A tryptophan on a helix near the C-terminus marked this site on the starvation-inducible DNA-binding protein from Cohnella. The site also took in a neighbouring helix bearing a cluster of glutamates, and the loop of the C-terminal tail. The binder was a 125-residue nanobody (VHH), numbered here sequentially along its chain.

Target: MPKIQNNLNQNLADWSVIYFKLHHFHWYVKGPHFQTLHLKFEELYDFAAISLDEVAERILSIGGKPASTMKEYLSLTKVKEGGDETKDVDMVKAVIDDFILLTNGLNETMELAEEAGDAPTADLLTKQVEALQKHIWMLSATAGINVPTKVKA

Starting nanobody: QVQLVESGGGLVQAGGSLRLACIASGRTSIINIMAWFRQAPGKEREFVAAIWRALGIAYYGESVKGRFTISRDNAKNTVYLQMNRLKPEDTAVYFCAAHKKFSLEVGYEDDYDFWGQGTQVTVSS

Predicted structure:
């Protein structure tokens, strides 16, 4: 399979596992931010549903075969499944980490698409990266994550 | 793969302003974060400011908050540092840096993949 299709399938698997992980957080979140986070996790899994379908359909449109079973997704994904988070803020941090991982995975696929002159793939993934970074920013503010500014020797 | 070139340094009196520019060339599509660091003589390199290239969200070191502004022009692959109300303590070589991977940890110099040569800023009393 071409390198672009392999990377898109990695991205699809990550999106798909994040989609189910966000449902887990939506159902299990408790704590002082429950009402806000319950709705936010739903917003985010709706975003993941649209995004995974865009990637799968791009794979089809370039003559590839999208991964489409849970077994395939779990074998390909780099995303850790949910279930270990004990506090609402830990769930938010896990989503931030997963979105960062996915952002970097999409950037790798964009690099391959640009090298191959596949502008439609690069354009799709650019839009997904921009949306992901916006969600990371908003989630970071929600979790009270401040950027460390310390200089290392 | 990526080259960074700083400009705009020079000599300025305390209370004055300078604007630094950093132009990126090469495979700039792989850059997610750009930053400024500075190093005064005999001191460790210090984080000044960083910007997320895509969204333009900025972060600042404590010593420069409220005085310095980082901005970007993605069409020109350029990042700017507007430095206002300059103090003699701001005297340093200012370095542009770029981070290939996207991260929330913007202040650690070891994480930056590409560096410019630096531009001297001197603030006289």
């Amino acid at each position: 399979m071409p390198k672009i299709q392999n990377n898109l399938n990695q991205n699809l698997a990550d999106w798909s596992v994040i989609y189910f992980k966000l449902h887990h957080f939506h159902w299990y979140v408790k704590g002082p931010h429950f009402q806000t986070l319950h709705l936010k996790f739903e917003e985010l899994y709706d975003f993941a549903a649209i995004s995974l379908d865009e990637v799968a359909e791009r794979i089809l449109s370039i003559g590839g075969k999208p991964a489409s079973t849970m077994k395939e997704y779990l074998s390909l994904t780099k995303v850790k499944e949910g279930g270990d988070e004990t506090k609402d803020v830990d769930m938010v941090k896990a989503v931030i980490d997963d979105f960062i991982l996915l952002t970097n995975g999409l950037n790798e696929t964009m690099e391959l698409a640009e090298e191959a002159g596949d502008a439609p793939t690069a354009d799709l993934l650019t839009k997904q990266v921009e949306a992901l970074q916006k969600h990371i920013w908003m989630l970071s503010a929600t979790a009270g994550i401040n950027v460390p500014t310390k200089v290392k020797a | 793969q990526v080259q960074l070139v700083e400009s705009g340094g020079g000599l300025v009196q305390a209370g004055g302003s300078l604007r630094l520019a950093c132009i990126a060339s090469g495979r700039t599509s792989i850059i997610n974060i750009m930053a400024w660091f500075r190093q005064a003589p005999g001191k460790e390199r210090e984080f000044v400011a960083a910007i997320w290239r895509a969204l333009g969200i900025a972060y600042y070191g404590e010593s420069v908050k409220g005085r310095f502004t980082i901005s970007r022009d993605n069409a020109k692959n350029t990042v700017y540092l507007q430095m206002n109300r300059l103090k003699p303590e701001d005297t340093a070589v200012y370095f542009c840096a770029a981070h290939k991977k996207f991260s929330l940890e913007v202040g650690y110099e070891d994480d930056y993949d590409f560096w410019g040569q630096g531009t001297q800023v001197t603030v006289s009393s």

Every structure and outcome below came from prediction, and none was measured. Each variant was made from, and compared with, the best design up to that point, called the parent. All substitutions were in the nanobody.

## Position 106

p.Val106Lys replaced a CDR3 valine that rested against Val147 in the target's tail. According to the prediction, this variant bound less well than the parent, so it was set aside. No reliable pose emerged, but a long, charged side chain was probably a poor partner for a small hydrophobic one.

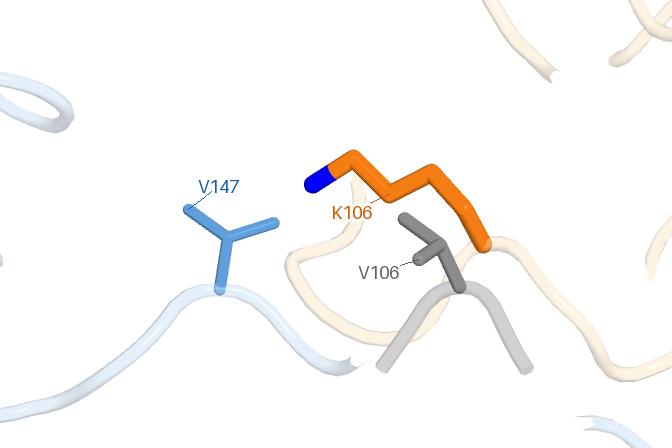
p.Val106Lys beside target Val147, with the old side chain in gray, the new one in orange and target residues in blue. These views use one predicted model apiece and draw its polar contacts as dashes; the description keeps to bonds found in a majority of the models.

## Position 32

p.Asn32Leu changed a CDR1 asparagine that hydrogen-bonded to target Asn107 and Gln133. Predicted affinity improved greatly, and this variant became the parent. The leucine gave up those bonds and lay against Asn107, while the backbones of binder Ile30 and Lys100 gained hydrogen bonds to that same target residue. A well-fitting nonpolar side chain may have seated the loops so that the main chain could satisfy Asn107 instead.

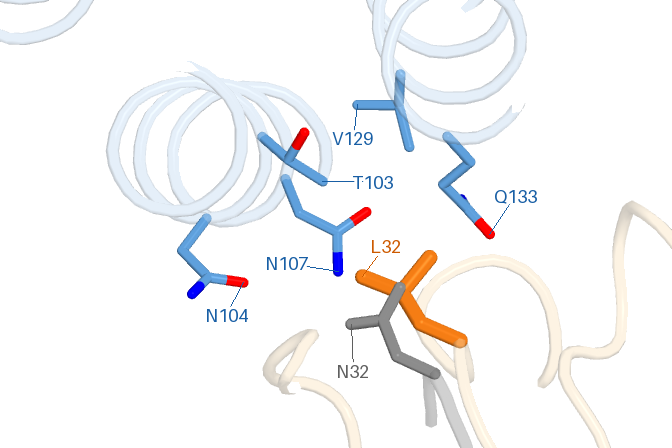
p.Asn32Leu among target Thr103, Asn104, Asn107, Val129 and Gln133.

## Positions 32 and 104

p.Leu32Phe + p.Leu104Ala altered the CDR1 leucine touching target Asn107 and the CDR3 leucine touching target Ile100. Grafting the pair onto the parent sharply loosened its modelled grip, and no trustworthy pose remained. Phenylalanine may have crowded one contact, or alanine left the other underfilled; the effects could not be separated.

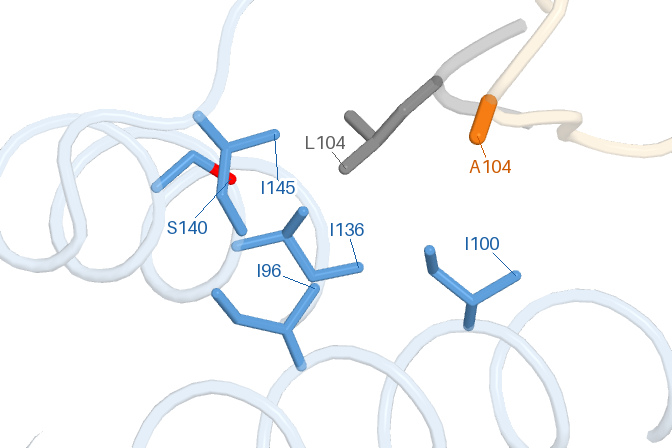
p.Leu104Ala, with the variant laid onto the parent's pose, near target Ile96, Ile100 and Ile136.

## Position 55

p.Leu55Asn exchanged a CDR2 leucine, which lay against target Gln133, for a polar residue of similar size. Predicted target engagement was far below the parent's. The complex could not be placed with confidence. Despite its amide tip, glutamine has a nonpolar stem, and the leucine had probably been covering such surface in a way asparagine could not.

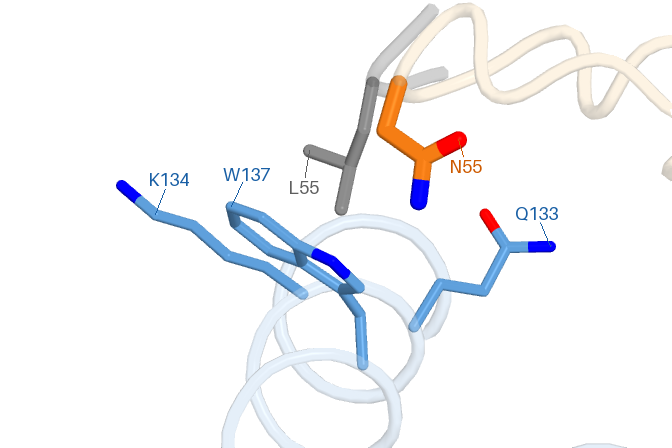
p.Leu55Asn next to target Gln133, Lys134 and Trp137.

## Position 27

p.Arg27Glu reversed the charge of a CDR1 residue in contact with target Glu115. Carrying it, the nanobody was impaired in predicted binding. The new carboxylate sat close to target Glu111 and Glu115, and binder Lys101 lost its contact with target Asn104. Repulsion from the acidic patch was the likeliest cause.

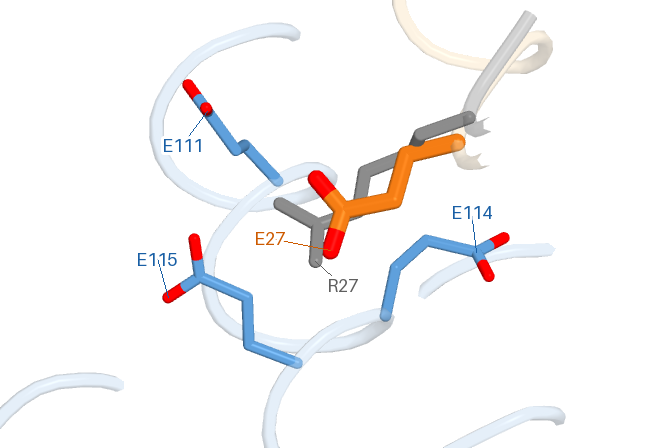
p.Arg27Glu facing target Glu111, Glu114 and Glu115.

## Position 104

p.Leu104Tyr put an aromatic ring in place of the CDR3 leucine that met target Ile100. The variant was predicted to bind far worse than the parent, and it had no dependable pose. The hydrophobic surface there apparently could not accommodate a larger, rigid side chain ending in a hydroxyl.

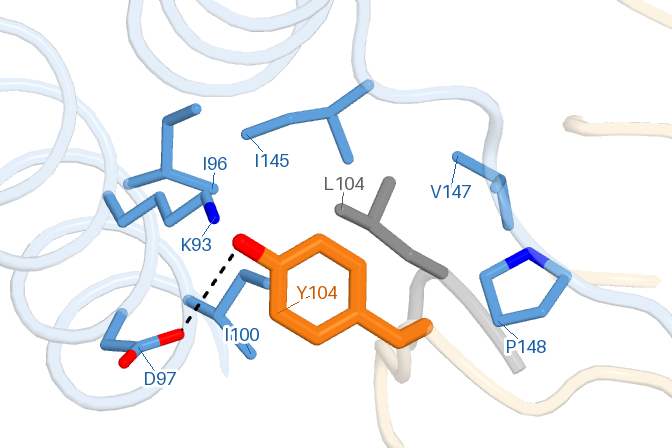
p.Leu104Tyr with target Ile96, Asp97, Ile100, Ile145 and Val147.

## Position 105

p.Glu105Phe replaced a CDR3 glutamate lying against Pro148 of the target's tail. Computed affinity was reduced. The phenylalanine still touched Pro148, and aromatic rings often stack well on proline, so the contacts did not explain the loss.

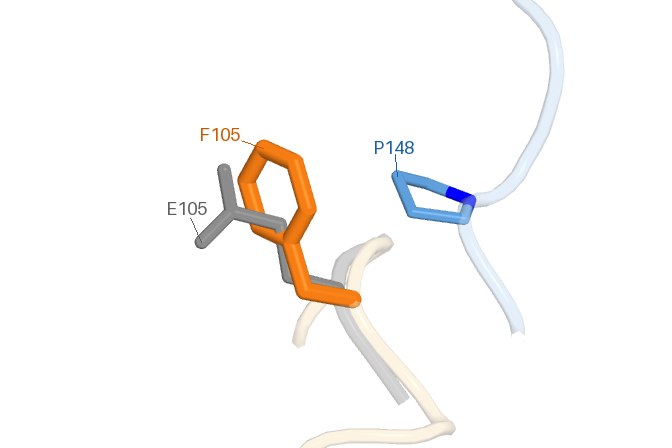
p.Glu105Phe beside target Pro148.

## Position 29

p.Ser29Pro removed a CDR1 serine that hydrogen-bonded to target Glu114. Introducing it weakened the parent's predicted hold on the target. The proline made no consistent contact; elsewhere, binder Trp52 reached target Gln133 and binder Lys101 left target Asn104. Proline has neither a side-chain donor nor a backbone NH, so it probably had nothing to offer the glutamate, and it may also have constrained the loop.

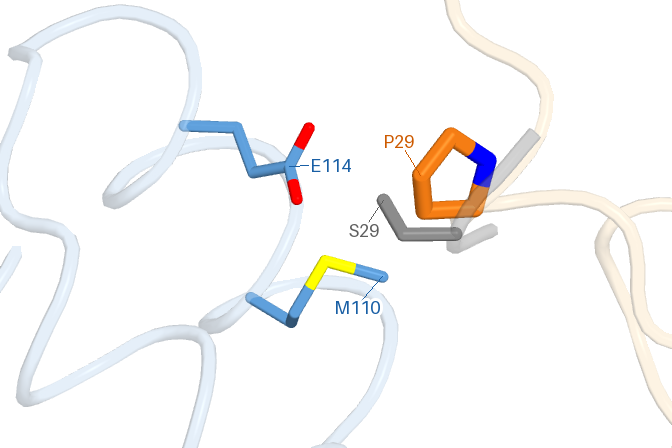
p.Ser29Pro near target Met110 and Glu114.

## Position 104 again

p.Leu104Trp placed the largest side chain where the CDR3 leucine contacted target Ile100. Modelled engagement fell steeply relative to the parent, with no convincing arrangement of the complex. Together with the tyrosine result, this suggested that the space beside Ile100 was too tight for a large aromatic group.

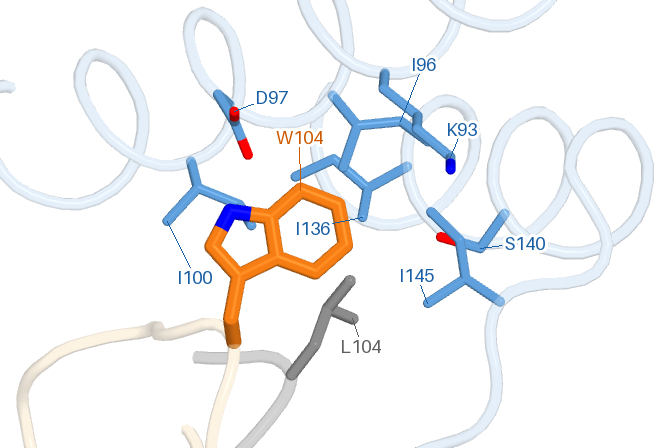
p.Leu104Trp, with the variant laid onto the parent's pose, among target Ile96, Ile100, Ile136 and Ser140.

## Position 108

p.Tyr108Asn shortened a CDR3 residue that lay along target Lys150, Val151 and Lys152. With it, the nanobody was essentially unchanged in predicted binding, and the parent was kept. The asparagine had no persistent contact with the target. The tyrosine's contacts, at the possibly mobile end of the tail, thus seemed to contribute little.

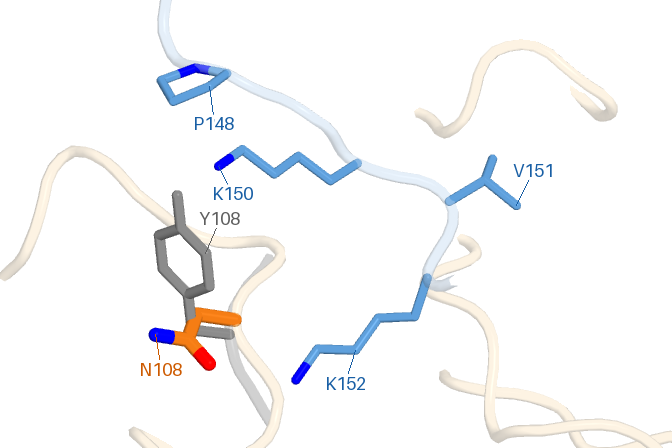
p.Tyr108Asn alongside target Pro148, Lys150, Val151 and Lys152.

## Position 102

p.Phe102Gly removed a CDR3 ring nestled among target Ile100, Thr103, Gln133 and Ile136, from a residue whose backbone hydrogen-bonded to target Asn104. The prediction had this variant binding far more weakly than the parent, and gave no credible pose. The ring had bridged two helices, so glycine probably left a cavity while also loosening the backbone that met Asn104.

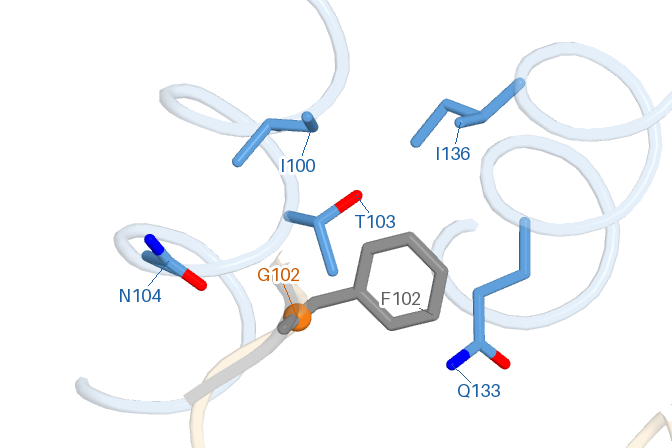
p.Phe102Gly amid target Ile100, Thr103, Asn104, Gln133 and Ile136.

## Positions 29 and 32

p.Ser29Val + p.Leu32Arg changed both the CDR1 serine bonded to target Glu114 and the leucine against target Asn107. Expected affinity dropped markedly. The valine only grazed target Glu111 and Glu114, while the arginine kept contact with Asn107 and formed a salt bridge to Glu111. Binder Lys100 lost its own bridge to Glu111, and the backbone bonds from binder Ile30 and Lys100 to Asn107 disappeared, although binder Trp52 gained contact with target Gln133. The new ion pair may simply have displaced an existing network, but neither substitution could be blamed individually.

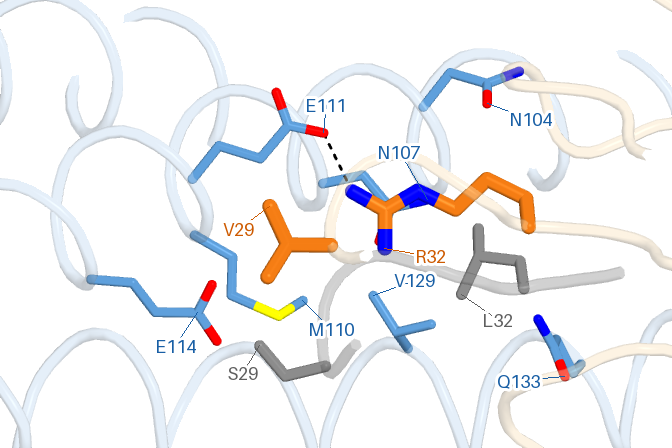
p.Ser29Val + p.Leu32Arg with target Asn107, Met110, Glu111 and Glu114.

## Position 29 again

p.Ser29Arg put a long, basic side chain in place of the serine bonded to target Glu114. Adding it tightened the modelled grip, and this variant became the parent. The arginine lay across target Met110, Glu114 and Ala122, formed a salt bridge with Asp123, and hydrogen-bonded to Thr126 and the Ala122 backbone. Its length probably let the stem cover nonpolar surface while the guanidinium reached acceptors beyond the range of serine.

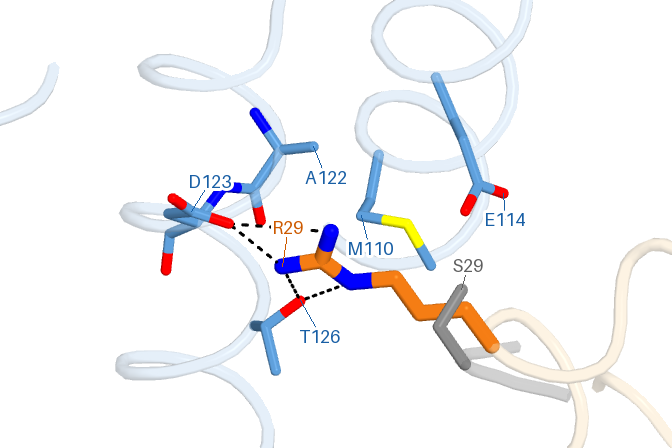
p.Ser29Arg among target Met110, Glu114, Ala122, Asp123 and Thr126.

## Position 57

p.Ile57Val trimmed a methyl group from the CDR2 residue resting on target Trp137. Predicted engagement was comparable to that of the parent, which was retained. Valine still met the indole, and binder Arg29 gained a salt bridge to target Glu114. Either branched side chain appeared sufficient to cover this part of the tryptophan.

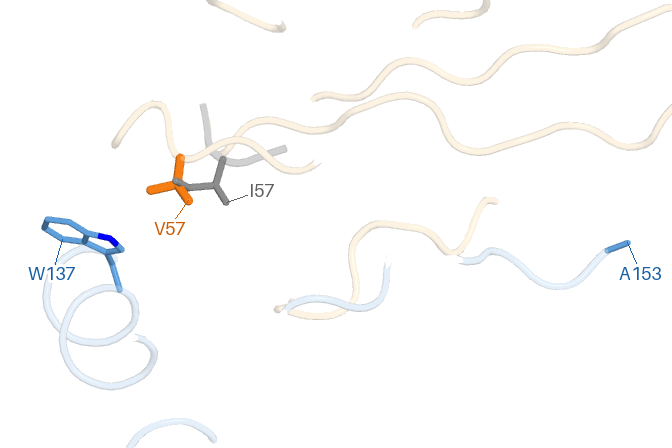
p.Ile57Val with target Trp137 and Ala153.

## Positions 55 and 104

p.Leu55Ile + p.Leu104Pro replaced the CDR2 leucine against target Gln133 and Lys134 and the CDR3 leucine against target Ile100. Bearing both, the nanobody was poorer in computed binding. The isoleucine kept those partners and added Trp137; the proline touched Ile100 and Val147 and made a main-chain hydrogen bond with target Thr149. Binder Arg29 also paired with target Glu114, and framework Phe47 reached target Val151. These added contacts did not account for the decline, which could have come from either substitution.

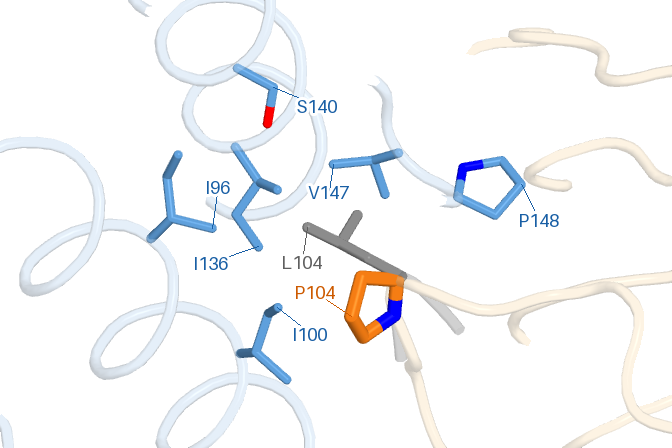
p.Leu104Pro near target Ile96, Ile100, Ile136 and Val147.

## Positions 31 and 53

p.Ile31Leu + p.Arg53Pro changed a CDR1 and a CDR2 residue, neither in steady contact with the target. The variant was predicted to bind better than the parent and took its place. The new residues also stayed clear of the target. Binder Arg29 gained the salt bridge to target Glu114, but that had appeared in variants that did not improve, so it was a weak explanation. An indirect effect on loop shape was plausible, though it could not be assigned to either substitution.

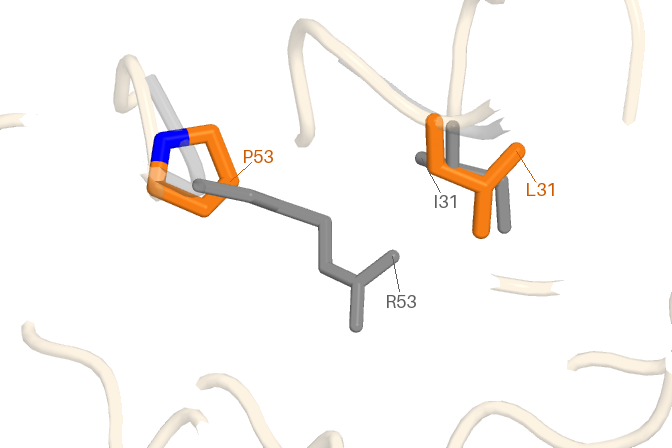
p.Ile31Leu + p.Arg53Pro, with no target residue close enough to be drawn.

## Position 32 again

p.Leu32Val shortened the CDR1 leucine, which by now contacted both Asn107 and Val129 of the target. Predicted affinity was greatly reduced. Valine only brushed target Asn107 and Gln133, and binder Ile30 lost both its backbone bond to Asn107 and its contact with target Met110. Hydrophobicity alone was evidently insufficient; leucine's reach and shape seemed to keep the neighbouring loop seated.

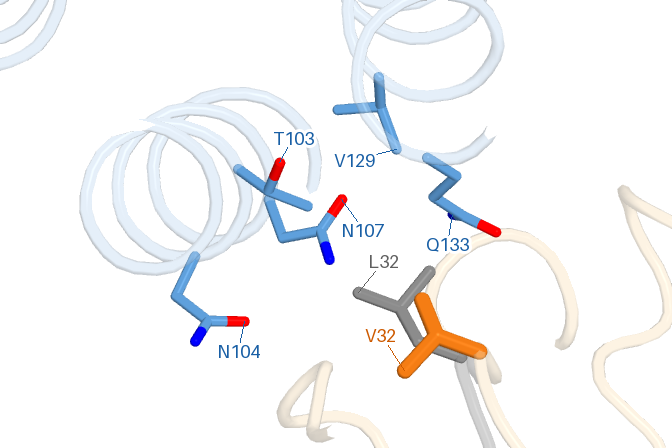
p.Leu32Val among target Thr103, Asn107, Val129 and Gln133.

## Position 104 revisited

p.Leu104Ile substituted an isomer for the CDR3 leucine, which in this parent touched target Ile100 and Val147 and shared a main-chain hydrogen bond with Thr149. The exchange loosened the predicted grip, so the leucine stayed. Isoleucine kept only the Ile100 contact. Branching closer to the backbone probably spoiled the fit against the tail, even with the volume unchanged.

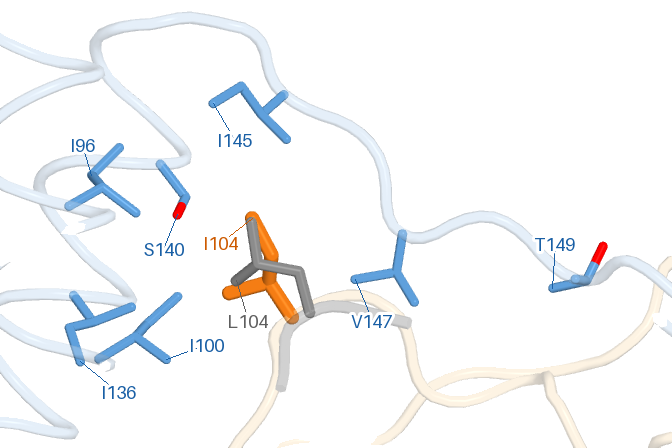
p.Leu104Ile with target Ile100, Ile136, Val147 and Thr149.

## The resulting design

The best design carried p.Ser29Arg + p.Ile31Leu + p.Asn32Leu + p.Arg53Pro. It was predicted to bind far better than the starting nanobody, with a confidently modelled interface.

Final nanobody: QVQLVESGGGLVQAGGSLRLACIASGRTRILLIMAWFRQAPGKEREFVAAIWPALGIAYYGESVKGRFTISRDNAKNTVYLQMNRLKPEDTAVYFCAAHKKFSLEVGYEDDYDFWGQGTQVTVSS

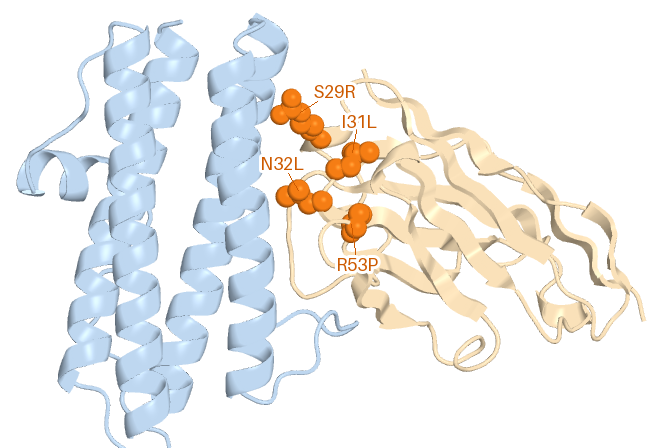
The whole final complex, with the target in pale blue, the nanobody in pale orange and the side chains that differ from the start as orange spheres.

## What this target favored

The predictions favored closely fitted hydrophobic side chains at the centre of the interface. Binder Phe102 spanned the helices at target Thr103, Gln133 and Ile136; Leu104 joined target Ile100 to the tail; and Leu32 sat against target Asn107 and Val129, accompanied by backbone bonds to Asn107. In CDR2, they favored nonpolar cover for target Gln133, Lys134 and Trp137, with leucine at binder position 55 and either isoleucine or valine at 57.

At the acidic edge they favored positive charge: binder Arg27 for target Glu115, Arg29 for Glu114 and Asp123, and Lys100 for Glu111. Along the tail, binder Val106 and Glu105 were preferred to lysine and phenylalanine respectively, whereas Tyr108 was dispensable. Binder Leu31 and Pro53 were favored as a pair, without touching the target.

The changes to avoid, on these predictions, were acid at binder position 27, proline at 29, asparagine at 55, loss of the ring at 102 and large aromatics at 104. Even conservative, beta-branched replacements were disfavored at 32 and 104, where leucine's shape appeared to matter as much as its hydrophobicity.